An aspartate exposed on a helix of the target, a bacterial DUF86 domain-containing protein, sits in the middle of this site, where two loops of a nanobody (VHH) meet it. A leucine and a methionine form a hydrophobic patch beside it, and the target's C-terminal helix completes the surface.

Target sequence: MVFKRESIEDRLMKLDQALKVLEEYKSISWDKYQADIKIQWIIERGFIIIAEMVFDIGAHILSSIYREYCDEYEEIIKGVAGKQIISQNLAKGLEGFGGFRNVLIHEYVKLDAKKVYDALTAKLDILERFKKEIAEWVAKQG

Starting nanobody: QVQLVESGGGLVQPGRSLRLSCAASGYTVEHYIMAWYRQAPGKQRELVASIFTDGSTIYADSVKGRFTISRDNGKNTVYLQMNSLKPEDTAVYYCNVMGSKYWGQGTQVTVSS

Predicted structure:
Amino acid sequence: MVFKRESIEDRLMKLDQALKVLEEYKSISWDKYQADIKIQWIIERGFIIIAEMVFDIGAHILSSIYREYCDEYEEIIKGVAGKQIISQNLAKGLEGFGGFRNVLIHEYVKLDAKKVYDALTAKLDILERFKKEIAEWVAKQG
Amino acid sequence: QVQLVESGGGLVQPGRSLRLSCAASGYTVEHYIMAWYRQAPGKQRELVASIFTDGSTIYADSVKGRFTISRDNGKNTVYLQMNSLKPEDTAVYYCNVMGSKYWGQGTQVTVSS
């Protein structure tokens, strides 16, 4: 089995940068958010990047270390929690995030701007926790 | 285009301290996860400490409580304060942007009586 720390580190870099951008907008009012399509696009793109990095990190660990291949986003998150790479509470907090990402990419006409705004104000802490727990796991792999 | 220059290594006795510096050009250190790595003879390079864009830090278990990573955004420089040094800390220390495959020469730290 060949695990390459750099592959996880590359994804952590992208995750960290996207989270930093979204954090800068965390205090934006709903009125300002709904009035500025450019801000909406920044936040939407940030969430897409975050979702891709969360699932890519999980899938990569499962496949490269455990030879487990999951086709569903929820299976990936449950898989890394089952290997104690992330906590069970974190896995529970990520429920629905795959569906959120699917609307952003594949069903954009159905996108509810208020749901994206609510995720910005309510979900960053759990995503920051994912980053932290993965970073701690990477540091233990030496 | 991009350059990271490590300095501050040397030969020290166990229990002593060293401070490593990493001067960056071409990067804005505040915008990247900056990290210190080390490689002892015959071993794989290992992650020692990292500092994230929000300033939060993560450490390898072997150095927790003894080493501190920090940065000075005004000087575009990253530091590693190494206290209570042990012979097991002997290695070439490298600074890098997390995930980069390109490594400089590093700086040698030797802890020996």
């Amino acid at each position: 089995m060949v695990f390459k720390r750099e592959s996880i580190e590359d994804r952590l870099m992208k995750l960290d940068q996207a989270l930093k951008v979204l954090e800068e907008y965390k205090s934006i009012s709903w009125d300002k958010y709904q009035a500025d399509i450019k801000i909406q696009w920044i936040i939407e793109r940030g969430f897409i990047i975050i979702a891709e990095m969360v699932f890519d990190i999980g899938a990569h660990i499962l496949s490269s270390i455990y030879r487990e291949y999951c086709d569903e986003y929820e299976e990936i998150i449950k898989g890394v929690a089952g290997k104690q790479i992330i906590s069970q509470n974190l896995a529970k907090g990520l429920e629905g995030f795959g569906g959120f990402r699917n609307v952003l990419i594949h069903e954009y006409v159905k996108l509810d701007a208020k749901k994206v705004y609510d995720a910005l104000t309510a979900k960053l802490d759990i995503l920051e926790r994912f980053k932290k727990e993965i970073a701690e796991w990477v540091a233990k792999q030496g | 285009q991009v350059q990271l220059v490590e300095s501050g290594g040397g030969l020290v006795q166990p229990g002593r301290s060293l401070r490593l510096s990493c001067a960056a050009s071409g990067y804005t250190v505040e915008h990247y996860i900056m990290a210190w790595y080390r490689q002892a003879p015959g071993k794989q390079r290992e992650l020692v400490a990292s500092i994230f864009t929000d300033g939060s830090t993560i450490y390898a278990d072997s150095v927790k409580g003894r080493f501190t990573i920090s940065r000075d955004n005004g000087k575009n420089t990253v530091y590693l304060q190494m206290n209570s040094l042990k012979p097991e800390d002997t290695a070439v220390y490298y600074c890098n942007v997390m995930g980069s495959k390109y490594w400089g020469q590093g700086t040698q730290v030797t802890v020996s009586s």

All structures and binding effects described here are inferred by computation, and none has been measured. Numbering is sequential along each chain and follows no antibody scheme.

That aspartate is Asp16. At the start, binder Thr53 hydrogen-bonds to it while Ile33 and Phe52 rest against it. The binder's CDR3 lies by target Glu9, and its framework reaches target Arg5 and the C-terminus. This design is the first running best.

## Candidate 1: V97L

V97L, in CDR3, is predicted to leave binding about the same. Valine only grazes target Met13, and the longer leucine does no more. Binder Asp54 loses its salt bridge to target Lys131, with little apparent cost. Val97 stays.

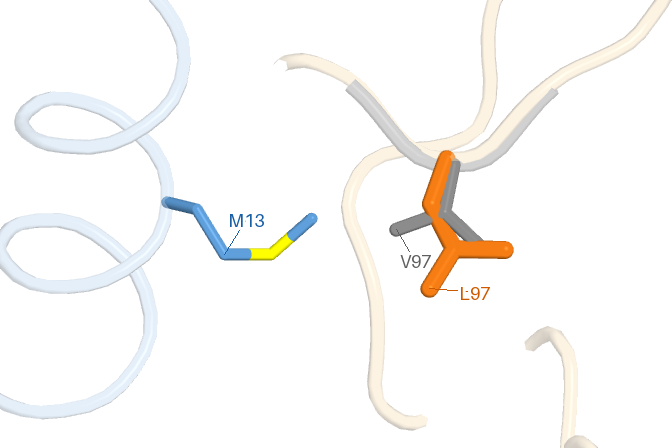
V97L beside target Met13, with the old side chain in gray, the new one in orange and the target in blue. In every panel, a dashed line is a polar contact in that particular model; the discussion ignores those that don't recur across predictions.

## Candidate 2: D54W

In CDR2, D54W is predicted to weaken binding greatly. The aspartate pairs with target Lys131, though it also lies near the like charge of Glu128. With tryptophan, the binder cannot be placed reliably. Lost charge pairing and added bulk probably outweigh any relief from repulsion, and the change is dropped.

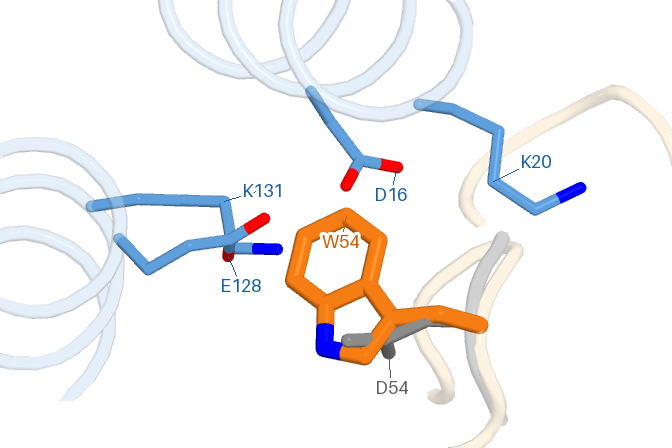
D54W laid onto the earlier design's pose, with target Asp16, Lys20, Glu128 and Lys131.

## Candidate 3: G99N

A large weakening of binding is predicted for G99N. This CDR3 glycine hydrogen-bonds through its backbone to target Glu9, whereas the asparagine variant has no dependable docking. The loop may need glycine's flexibility or lack room for a side chain, so Gly99 remains.

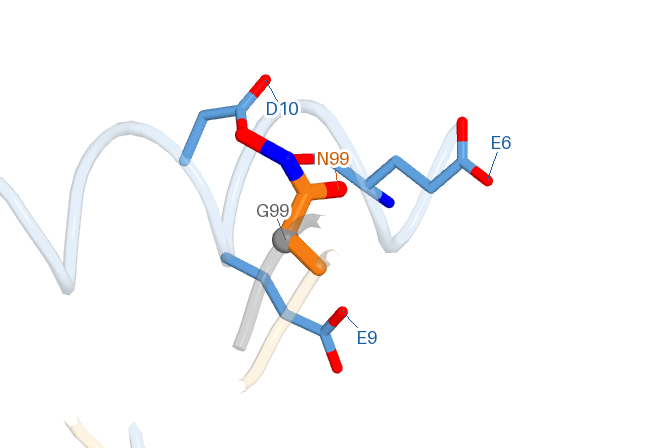
G99N with target Glu6, Glu9 and Asp10.

## Candidate 4: I33L

The CDR1 change I33L is predicted to strengthen binding. Both isomers lie against target Leu12, Met13 and Asp16, so the differences appear elsewhere. Binder Phe52 now meets target Lys132, Ser56 hydrogen-bonds to that lysine, and Thr53 reaches target Lys20. Meanwhile the binder gives up the Asp54 bridge to Lys131 and the Gly99 bond to Glu9. Moving the side chain's branch point may let CDR2 settle more closely. This becomes the running best.

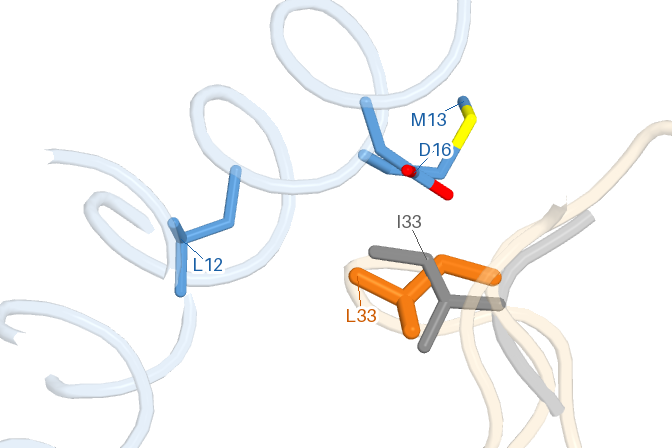
I33L with target Leu12, Met13 and Asp16.

## Candidate 5: Y32K

Next door, Y32K is predicted to weaken binding sharply. Tyrosine covers target Met13, but lysine leaves it and merely brushes Gln17. Binder Val97 also loses its packing against that methionine, suggesting that the ring holds together a small hydrophobic cluster. Tyr32 is kept.

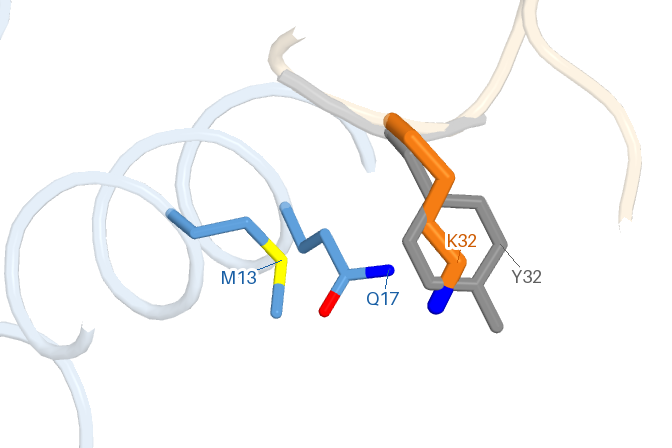
Y32K with target Met13 and Gln17.

## Candidate 6: G99K

G99K is predicted to weaken binding by a wide margin. In the running best, the glycine skims target Glu6, Glu9 and Asp10. Lysine would complement their charge, yet no trustworthy complex emerges and the change is discarded. As with asparagine, space or backbone geometry seems to be the limit.

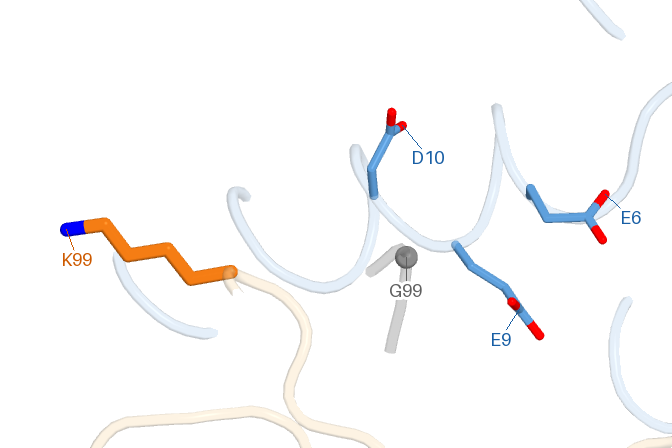
G99K laid onto the earlier design's pose, with target Glu6, Glu9 and Asp10.

## Candidate 7: H31W

With H31W in CDR1, binding is predicted to strengthen. Histidine offers a backbone hydrogen bond to target Gln17. Tryptophan keeps it and adds packing against target Lys20 and Val21, while binder Glu30 gains a salt bridge to Lys20. The broad indole plausibly suits the nonpolar surface formed by the valine and the lysine's stem. Trp31 joins Leu33 in the running best.

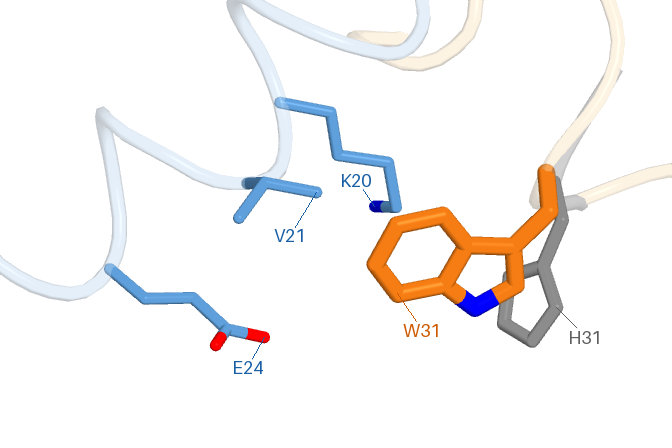
H31W with target Lys20, Val21 and Glu24.

## Candidate 8: T53I

T53I, in CDR2, is predicted to weaken binding. Threonine hydrogen-bonds to target Asp16 through both backbone and side chain. Isoleucine keeps the backbone bond and extends the packing to target Gln17, but it has no hydroxyl, and the bridge from binder Glu30 to Lys20 also goes. Extra packing apparently cannot repay depriving a carboxylate of its partner. Thr53 stays.

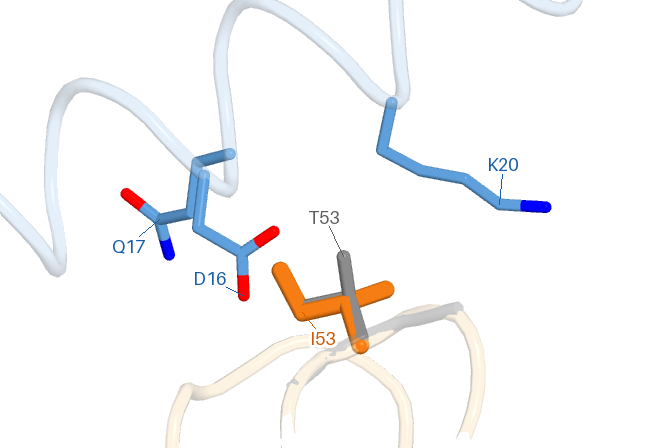
T53I with target Asp16, Gln17 and Lys20.

## Candidate 9: E30S

Predicted binding is essentially unchanged by E30S. The CDR1 glutamate's salt bridge to target Lys20 gives way to a glancing touch from serine. The bridge therefore seems to be worth little, as is common for ion pairs exposed to water. The running best retains Glu30.

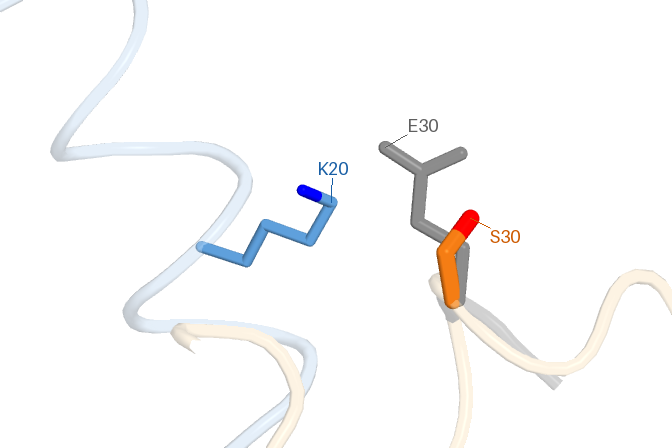
E30S with target Lys20.

## Candidate 10: W31H/M98I

Together, W31H/M98I are predicted to weaken binding severely. Beforehand, Trp31 covers target Lys20 and Val21, and Met98 lies against target Glu9 and Leu12. Afterwards the binder's placement is uncertain, and neither change is kept. Restoring histidine alone would simply recreate candidate 4, so the further damage points to M98I. A branched isoleucine may not fit where flexible methionine does.

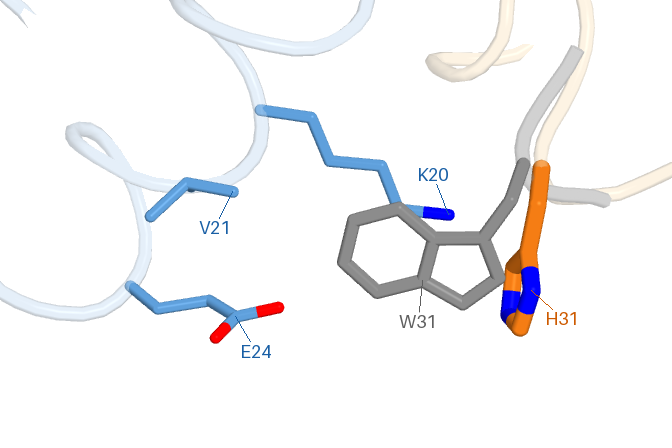
W31H with target Lys20, Val21 and Glu24.

## Candidate 11: E30D/D54P

The pair E30D/D54P is predicted to weaken binding greatly. In the running best, Glu30 pairs with target Lys20 and Asp54 with target Lys132, while the variant gives no reliable interface to compare. Since position 30 tolerates serine, suspicion falls on proline, which removes a charge and constrains CDR2. Neither change is tested alone, however, and both are dropped.

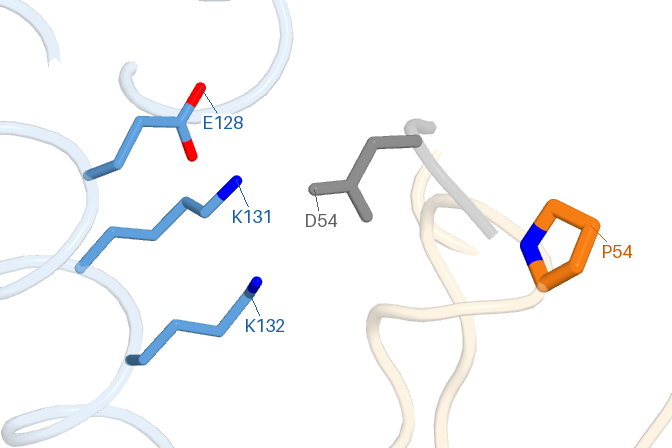
D54P laid onto the earlier design's pose, with target Glu128, Lys131 and Lys132.

## Candidate 12: L33I/T53P

For L33I/T53P, the prediction is much weaker binding. Leu33 sits on target Leu12 and Met13, and Thr53 holds target Asp16, but the variant finds no convincing position. Isoleucine undoes an earlier gain, and proline has neither a hydroxyl nor a backbone NH to offer the aspartate. Both may contribute, and the running best stands.

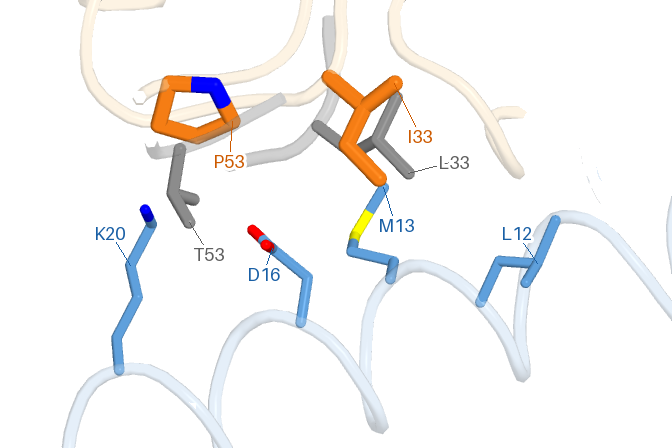
L33I/T53P with target Leu12, Met13, Asp16 and Lys20.

## Candidate 13: I58V

Trimming a CDR2 side chain with I58V is predicted to make little difference to binding. Valine preserves isoleucine's contacts with target Ala135 and Glu136 and also meets Lys132. The extra carbon appears dispensable, but the change is not carried into the next candidate.

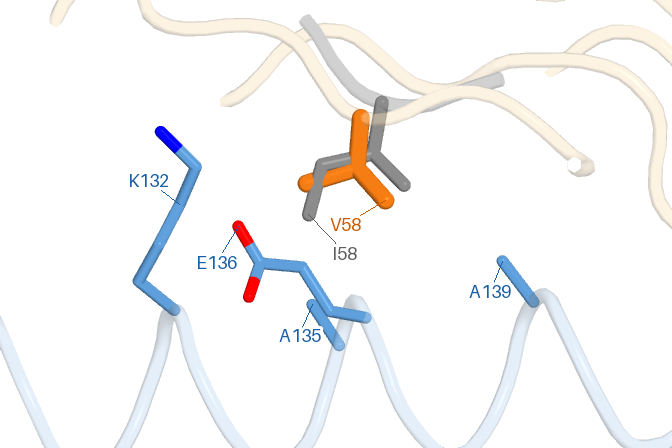
I58V with target Lys132, Ala135, Glu136 and Ala139.

## Candidate 14: G99A/S100D

In CDR3, G99A/S100D is predicted to weaken binding substantially. Alanine presses against target Glu9 and Asp10, which glycine only skims, and position 100 has no lasting contact either way. The contacts alone do not explain so large a loss. Alanine may crowd the loop, or the new aspartate may be repelled by this acidic patch. Both changes are set aside.

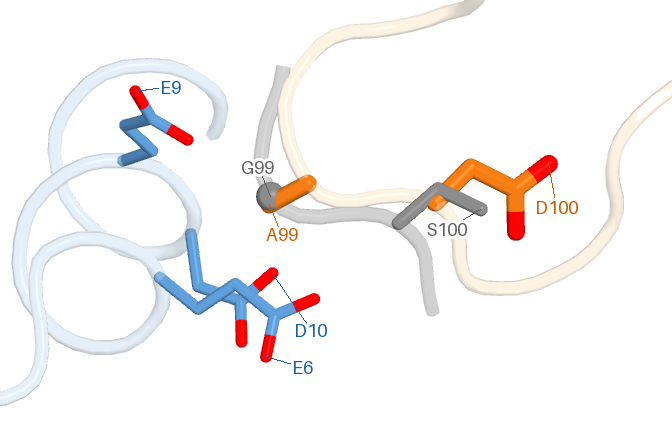
G99A/S100D with target Glu6, Glu9 and Asp10.

## Candidate 15: K101S

K101S is predicted to have no appreciable effect on binding. Neither lysine nor serine at this CDR3 position engages the target consistently, which fits that result. Lys101 stays.

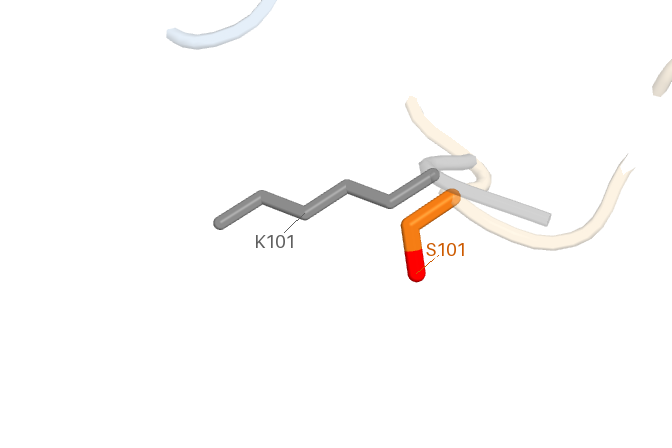
K101S, with no target residue close enough to be drawn.

## Candidate 16: F52L/I58V

The CDR2 combination F52L/I58V is predicted to strengthen binding. Leu52 keeps phenylalanine's contacts with target Asp16, Lys131 and Ala135 but releases Lys132, and Val58 still rests on Ala135 and Glu136. Elsewhere, binder Leu33 regains target Asp16, while framework Leu47 gains packing against target Val138 and a backbone-to-backbone hydrogen bond with Gly142.

Because I58V alone is neutral, F52L appears to supply the gain, at least alongside valine. The smaller side chain may let the framework seat better against the target's C-terminal end. Both changes enter the running best.

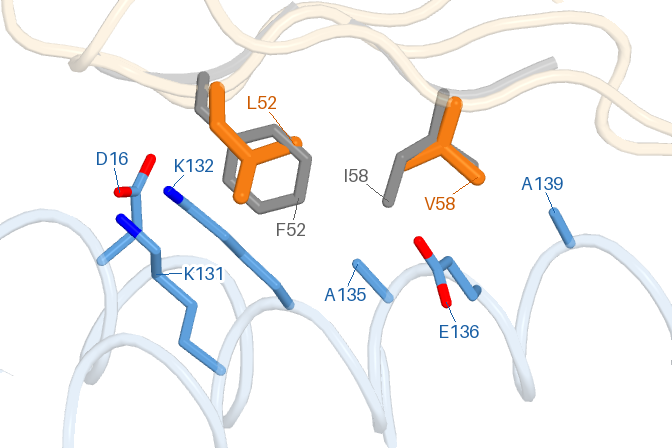
F52L/I58V with target Asp16, Lys131, Lys132, Ala135, Glu136 and Ala139.

## The resulting design

The best design overall is candidate 16, which carries H31W/I33L/F52L/I58V. It has a confidently modelled interface and is predicted to bind far more strongly than the starting nanobody.

Final sequence: QVQLVESGGGLVQPGRSLRLSCAASGYTVEWYLMAWYRQAPGKQRELVASILTDGSTVYADSVKGRFTISRDNGKNTVYLQMNSLKPEDTAVYYCNVMGSKYWGQGTQVTVSS

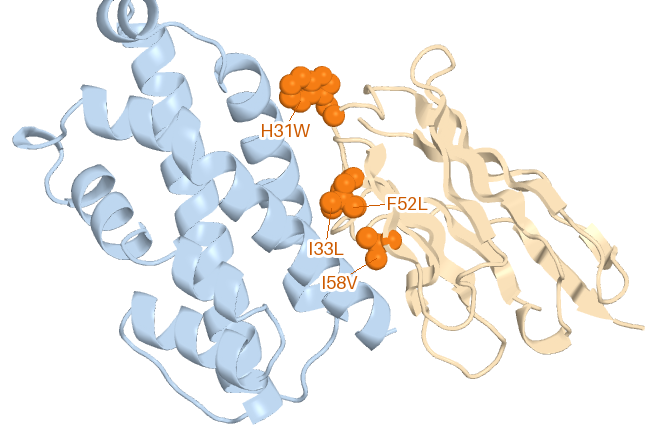
The whole final complex, with the target pale blue, the binder pale orange and the side chains of H31W/I33L/F52L/I58V as orange spheres.

## What this target wants from a binder

Along the target helix bearing Asp16, the predictions favor hydrophobic cover around a polar anchor. Binder Trp31 spreads over target Lys20, Val21 and Glu24, aromatic Tyr32 covers Met13, and Leu33 and Met98 share Leu12. Among them, binder Thr53 supplies the hydroxyl and backbone hydrogen bonds that satisfy Asp16.

Against the target's C-terminal helix, they favor modest aliphatic side chains, with leucine at binder position 52 and valine at 58, and an acidic Asp54 facing target Lys131 and Lys132. Framework Tyr37, Arg45, Glu46 and Leu47 also contribute contacts, though no candidate varies them. Binder positions 30, 97 and 101 each tolerate the single change tried there.

The predictions argue against lysine at binder position 32, isoleucine at 53 or 98, tryptophan at 54 and, less certainly, proline at 53 or 54. They also favor keeping glycine at 99, since every candidate with a side chain there fares much worse, even when its charge complements the target.